# A minibinder against a Xanthomonas lytic transglycosylase domain

A tryptophan near the target's C-terminus marked this site, in a largely helical surface bordered by an arginine-bearing loop. The target was a lytic transglycosylase domain-containing protein from Xanthomonas, and the binder a 65-residue miniprotein. Every structure and binding outcome described here was computed, not measured.

Target sequence: MNQDFFPMQFVRGDLVKLAWYAIGVTMMVVSHSAQCVERGRLPTAEREACIASAAAMYAVPAQLIKAYIRTEGGTTGQVSRPNANGSVDMGYMQINTVHLPKLARLGITRERVINDECLNIHIGTYLIHYEVYRPDKRAEPLWVNLASYNSRTPCARFDQAGKPCPNREYQQKLWSNLQKVTQGN

Starting binder: MARKKPTEAEIDIQVDLLVARKKHFGYGGVDKDAIRELAEQFGLSDDEEIVEEIARKVREKLAAA

The tryptophan, Trp175, initially met the binder's second helix, while the first helix stretched from target Thr182 to Tyr133 and Arg138. Each design was built on, and compared with, the best so far: the incumbent.

## Gln14Leu, Gln41His and Phe42Tyr

In the binder's first helix, Gln14 had no steady contact. In the second, Gln41 touched target Trp143 and Trp175, and Phe42 touched Trp175, Leu178 and Gln179. The design came out ahead in the prediction and became the incumbent.

The pose shifted, placing Leu14 and Tyr42 against target Trp175, while His41 met Trp143 and hydrogen-bonded to Gln171. Better enclosure of Trp175 may have helped, but no single change could be credited.

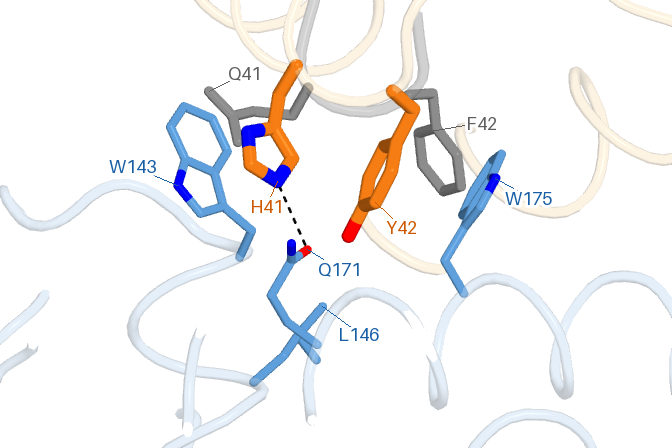
Phe42Tyr and Gln41His near target Trp143, Gln171 and Trp175, with the old binder overlaid on the new pose (old side chains gray, new orange, target blue). Only one of the repeated predictions is pictured each time, with dashes for its possible hydrogen bonds; the text counts only contacts that most of the models share.

## Ile13Met, Ala20Val and Tyr42Val

Binder Ile13 lay against target Trp175, Leu178, Gln179 and Thr182, Ala20 against Pro61 and Tyr133, and Tyr42 against Trp175. Computed binding went down sharply, and the incumbent stayed. No reliable pose emerged; reshaping close-fitting first-helix positions or removing the aromatic ring could have been responsible.

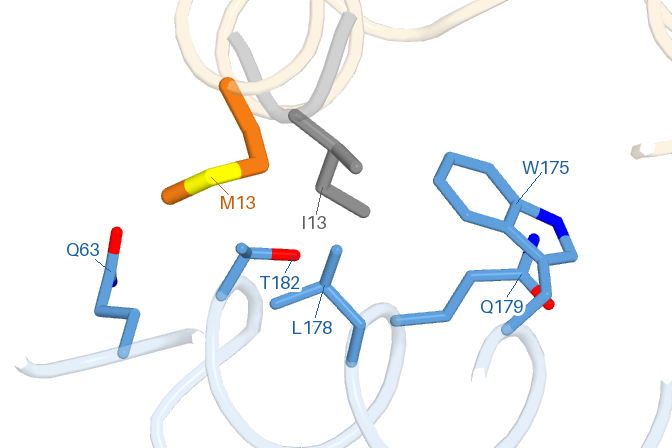
Ile13Met beside target Trp175, Leu178, Gln179 and Thr182.

## Leu17Ser, Arg21Gln and Glu37Ile

On the first helix, Leu17 touched target Leu64 and Leu146, and Arg21 hydrogen-bonded to the Arg138 backbone. On the second, Glu37 rested on target Trp143. The changes were computed to be highly unfavorable and were dropped. The binder could not be placed confidently. Polar serine among leucines was a plausible cause, though not tested alone.

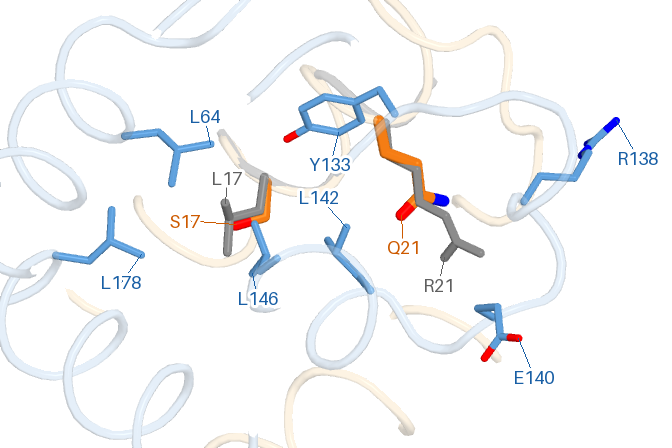
Arg21Gln and Leu17Ser, overlaid on the earlier pose, near target Leu64, Arg138 and Leu146.

## Leu44Asn

Binder Leu44, in the loop after the second helix, leaned on target Trp175. The modelled interaction got much weaker, so leucine was retained. No dependable pose was found, suggesting that a polar amide could not replace hydrophobic cover on the indole ring.

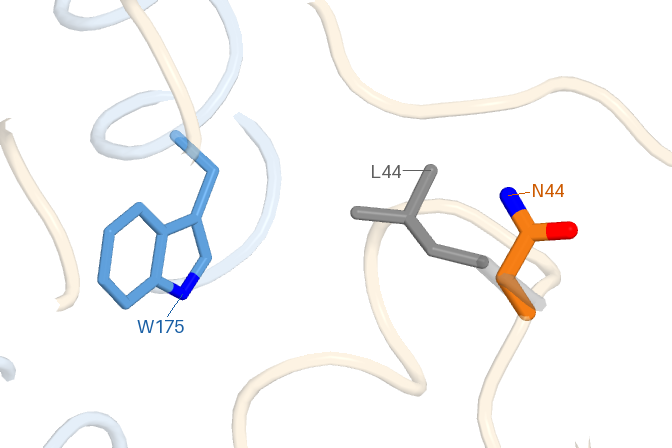
Leu44Asn next to target Trp175.

## Ala20Leu, Phe25Glu and Tyr42Leu

Binder Ala20 touched target Pro61 and Tyr133, Phe25 lay along Tyr133, Arg134, Pro135 and Arg138, and Tyr42 met Trp175. This combination was predicted to diminish binding greatly and was discarded. Its placement was uncertain; crowding at position 20 or the loss of either aromatic ring might explain the result.

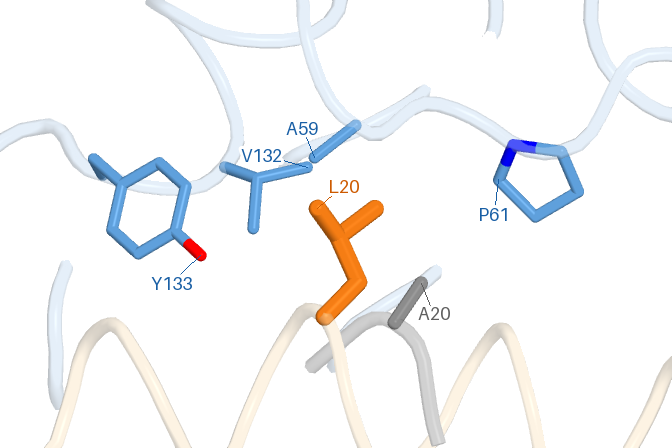
Ala20Leu near target Ala59, Pro61 and Tyr133.

## Tyr42Met

The ring of binder Tyr42 sat against target Trp175. With methionine there, the design came out far behind in the prediction, and tyrosine stayed. No convincing pose remained. A flexible chain probably matched the indole less well than a flat ring, consistent with the designs carrying valine or leucine here.

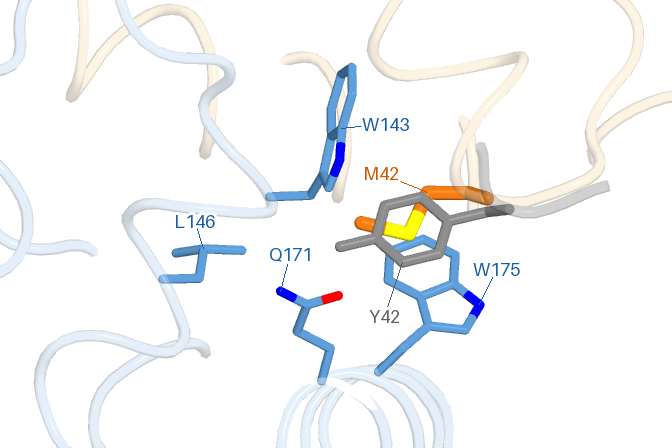
Tyr42Met with target Trp143, Gln171 and Trp175.

## His41Arg

Binder His41 contacted target Trp143 and hydrogen-bonded to Gln171. Computed binding fell steeply, leaving the incumbent in place. The pose was unresolved, but long, charged arginine may have been unable to reproduce histidine's compact fit.

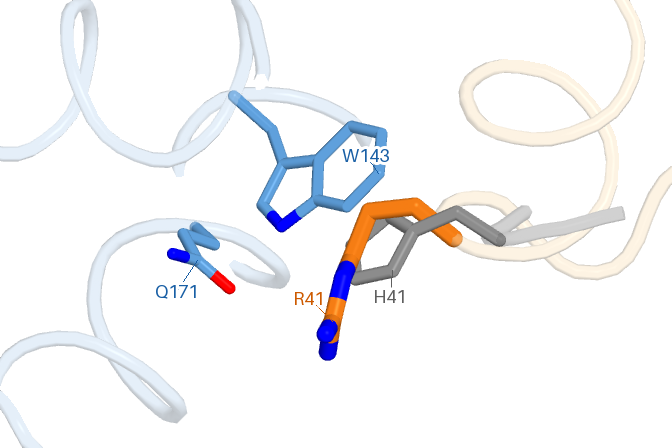
His41Arg beside target Trp143 and Gln171.

## Glu10Lys, Leu17Phe and Leu38Met

First-helix Glu10 touched target Trp175 and hydrogen-bonded to Gln179, and Leu17 met Leu64 and Leu146. Second-helix Leu38 met target Leu142. The set was computed to be strongly unfavorable and was not kept. Without a trustworthy pose, the effects of charge reversal and altered hydrophobic packing could only be guessed.

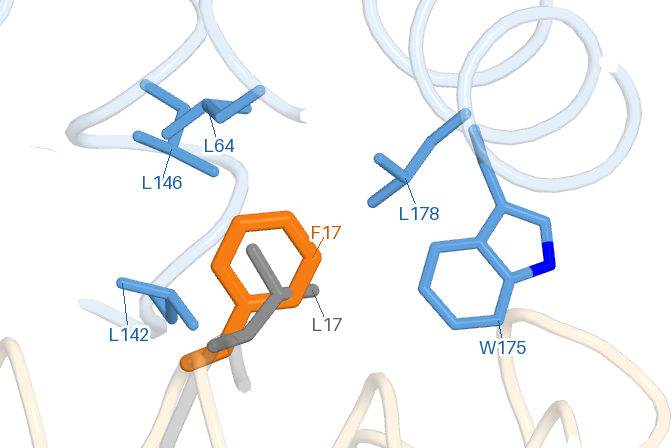
Leu17Phe among target Leu64, Leu142, Leu146 and Leu178.

## Leu14Gly

Binder Leu14 rested on target Trp175 from the first helix. Glycine made the modelled interaction far weaker, and the incumbent stood. The binder had no well-defined placement. Since the original glutamine had allowed a pose without a steady contact here, glycine may have destabilized the helix as well as removing packing.

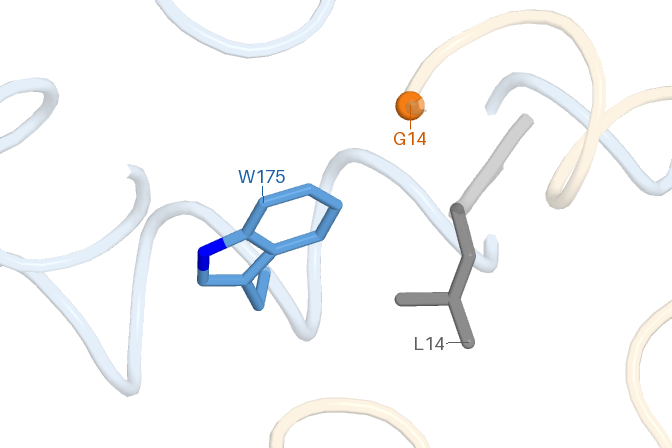
Leu14Gly next to target Trp175.

## Tyr27Glu

Binder Tyr27, in the loop between the first and second helices, had no steady target contact in the incumbent. The change was predicted to boost binding greatly and was carried forward.

Glu27 also lacked a steady partner. Elsewhere, binder Leu17 and Arg21 gained contact with target Leu142, and Arg21 hydrogen-bonded to the Glu140 backbone; binder Ala20 lost target Tyr133, and Phe25 lost Pro135. These contacts did not clearly explain the gain, though negative charge may have suited the target's basic loop.

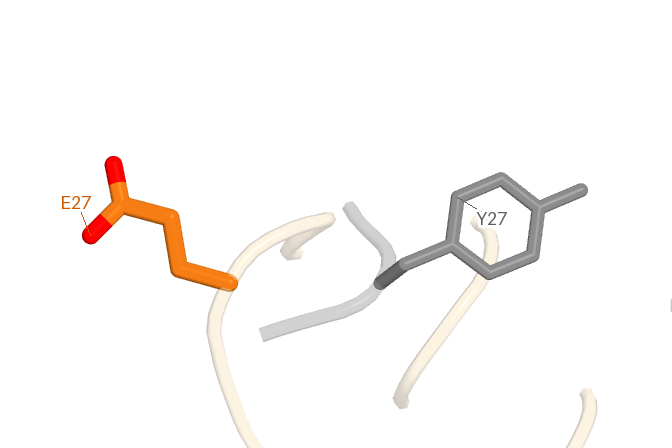
Tyr27Glu, with the old binder overlaid on the new pose and no target residue close enough to draw.

## Glu10Gln, Arg21Gln and Ala34Glu

Binder Glu10 contacted target Trp175 and Gln179, while Arg21 touched Leu142 and hydrogen-bonded to the Arg138 and Glu140 backbones. Second-helix Ala34 had no steady partner. Computed binding went up, making this design the incumbent.

Gln10 preserved the glutamate's contacts, and Gln21 only grazed the target. Binder Glu34 and Glu27 formed salt bridges with target Arg138. These plausibly outweighed the lost backbone bonds and the newly close positive charge of binder Lys22, although the changes were not separated.

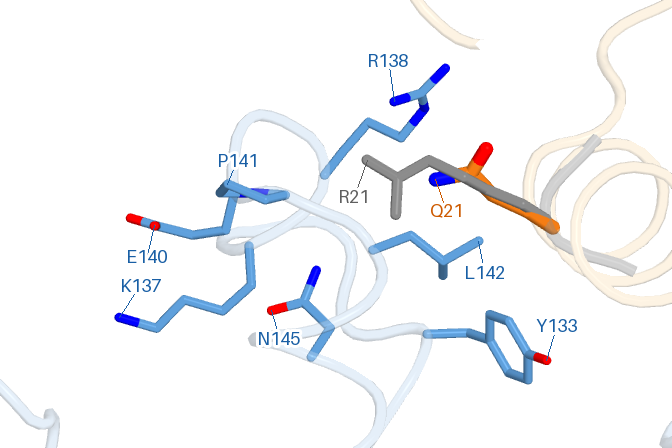
Arg21Gln near target Tyr133, Arg138, Glu140 and Leu142.

## Gln21Tyr

Binder Gln21 lightly brushed target Tyr133, Arg138 and Leu142. Tyrosine came out behind in the prediction and was not adopted. It nevertheless packed against those residues and hydrogen-bonded to target Asn145, so the contacts did not explain the loss.

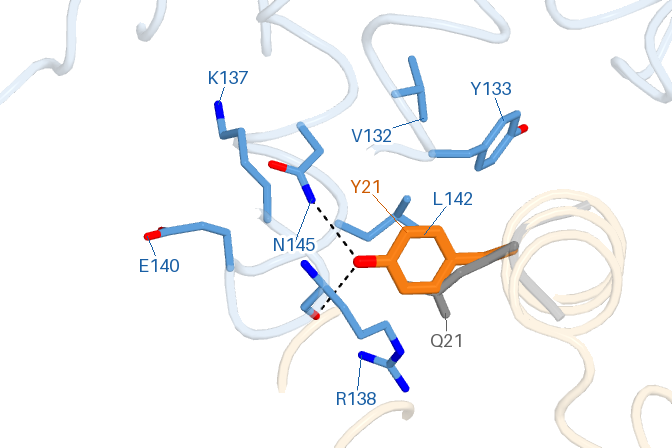
Gln21Tyr with target Tyr133, Arg138, Leu142 and Asn145.

## Leu44Val

From its loop, binder Leu44 still touched target Trp175. Valine was computed to be unfavorable, and leucine remained. Val44 made no steady contact, and binder Leu17 traded target Leu178 for Leu142. Valine was probably too short, suggesting that reach mattered alongside hydrophobicity.

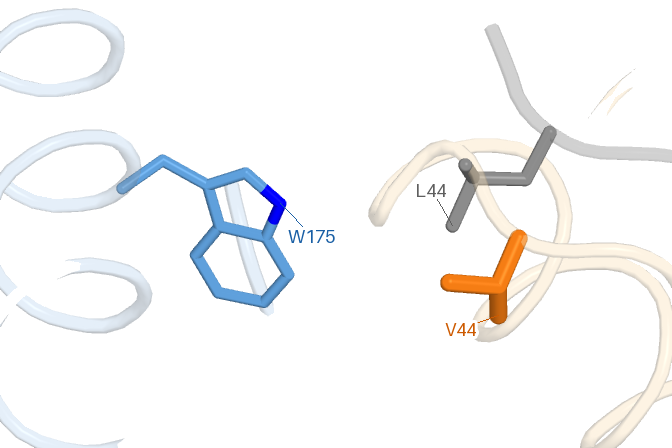
Leu44Val beside target Trp175.

## Asp12Gln, Gln21Met and Phe25Tyr

Along the first helix, Asp12 had no steady partner, Gln21 made only glancing contact, and Phe25 met target Tyr133, Arg134, Pro135 and Arg138. The modelled interaction got weaker, and the changes were set aside.

Gln12 remained unengaged, and Met21 touched target Leu142. Tyr25 hydrogen-bonded to the target's Arg134 backbone but lost Pro135, while binder His41 lost its hydrogen bond to Gln171. Those losses may have outweighed the additions.

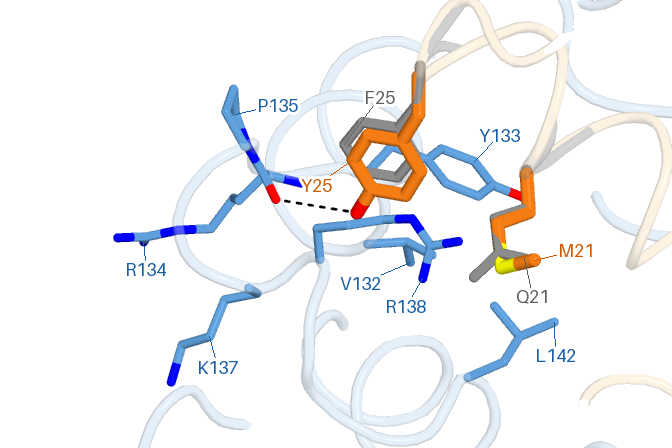
Phe25Tyr and Gln21Met near target Tyr133, Arg134, Pro135 and Leu142.

## His41Met

In the incumbent, binder His41 both packed against and hydrogen-bonded to target Trp143 and Gln171. Methionine was predicted to diminish binding substantially, so histidine stayed.

Met41 touched target Trp143, Arg168 and Gln171 and made a backbone hydrogen bond to Gln172. However, histidine's hydrogen bonds vanished, as did the salt bridge from binder Glu27 to target Arg138. Nonpolar packing apparently could not replace them.

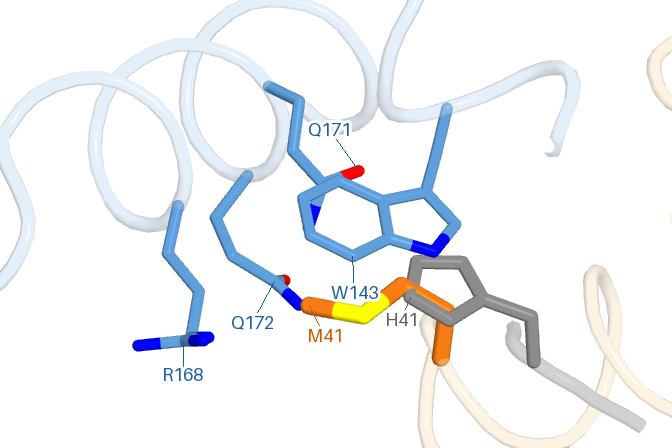
His41Met among target Trp143, Arg168, Gln171 and Gln172.

## The resulting binder

The best design overall was the one that introduced Glu10Gln, Arg21Gln and Ala34Glu, having inherited Gln14Leu, Tyr27Glu, Gln41His and Phe42Tyr. It came out far ahead of the start in the prediction, with a confidently modelled interface.

Final binder: MARKKPTEAQIDILVDLLVAQKKHFGEGGVDKDEIRELAEHYGLSDDEEIVEEIARKVREKLAAA

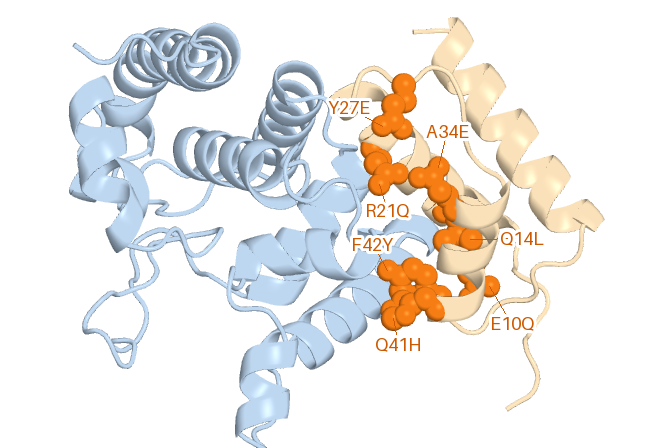
The whole final complex, with the target pale blue, the binder pale orange and side chains that differ from the start as orange spheres.

## What the predictions favored

The predictions favored surrounding target Trp175 with hydrophobic binder residues: Ile13, Leu14, a full-length Leu44 and an aromatic ring at 42. Binder Gln10 edged this cluster and hydrogen-bonded to target Gln179. Position 41 favored histidine, whose small polar ring engaged target Trp143 and Gln171.

Further along, binder Leu17 and Leu38 covered the target's leucine patch, small Ala20 fitted against target Pro61, His24 hydrogen-bonded to target Tyr58 and His129, and Phe25 lay along the loop. None of these was changed alone. Acidic side chains at binder positions 27 and 34 complemented target Arg138.

The changes to avoid, by these predictions, were glycine at 14, nonaromatic residues at 42, shorter or polar residues at 44, arginine or methionine at 41, and tyrosine at 21, where extra contact brought lower computed binding.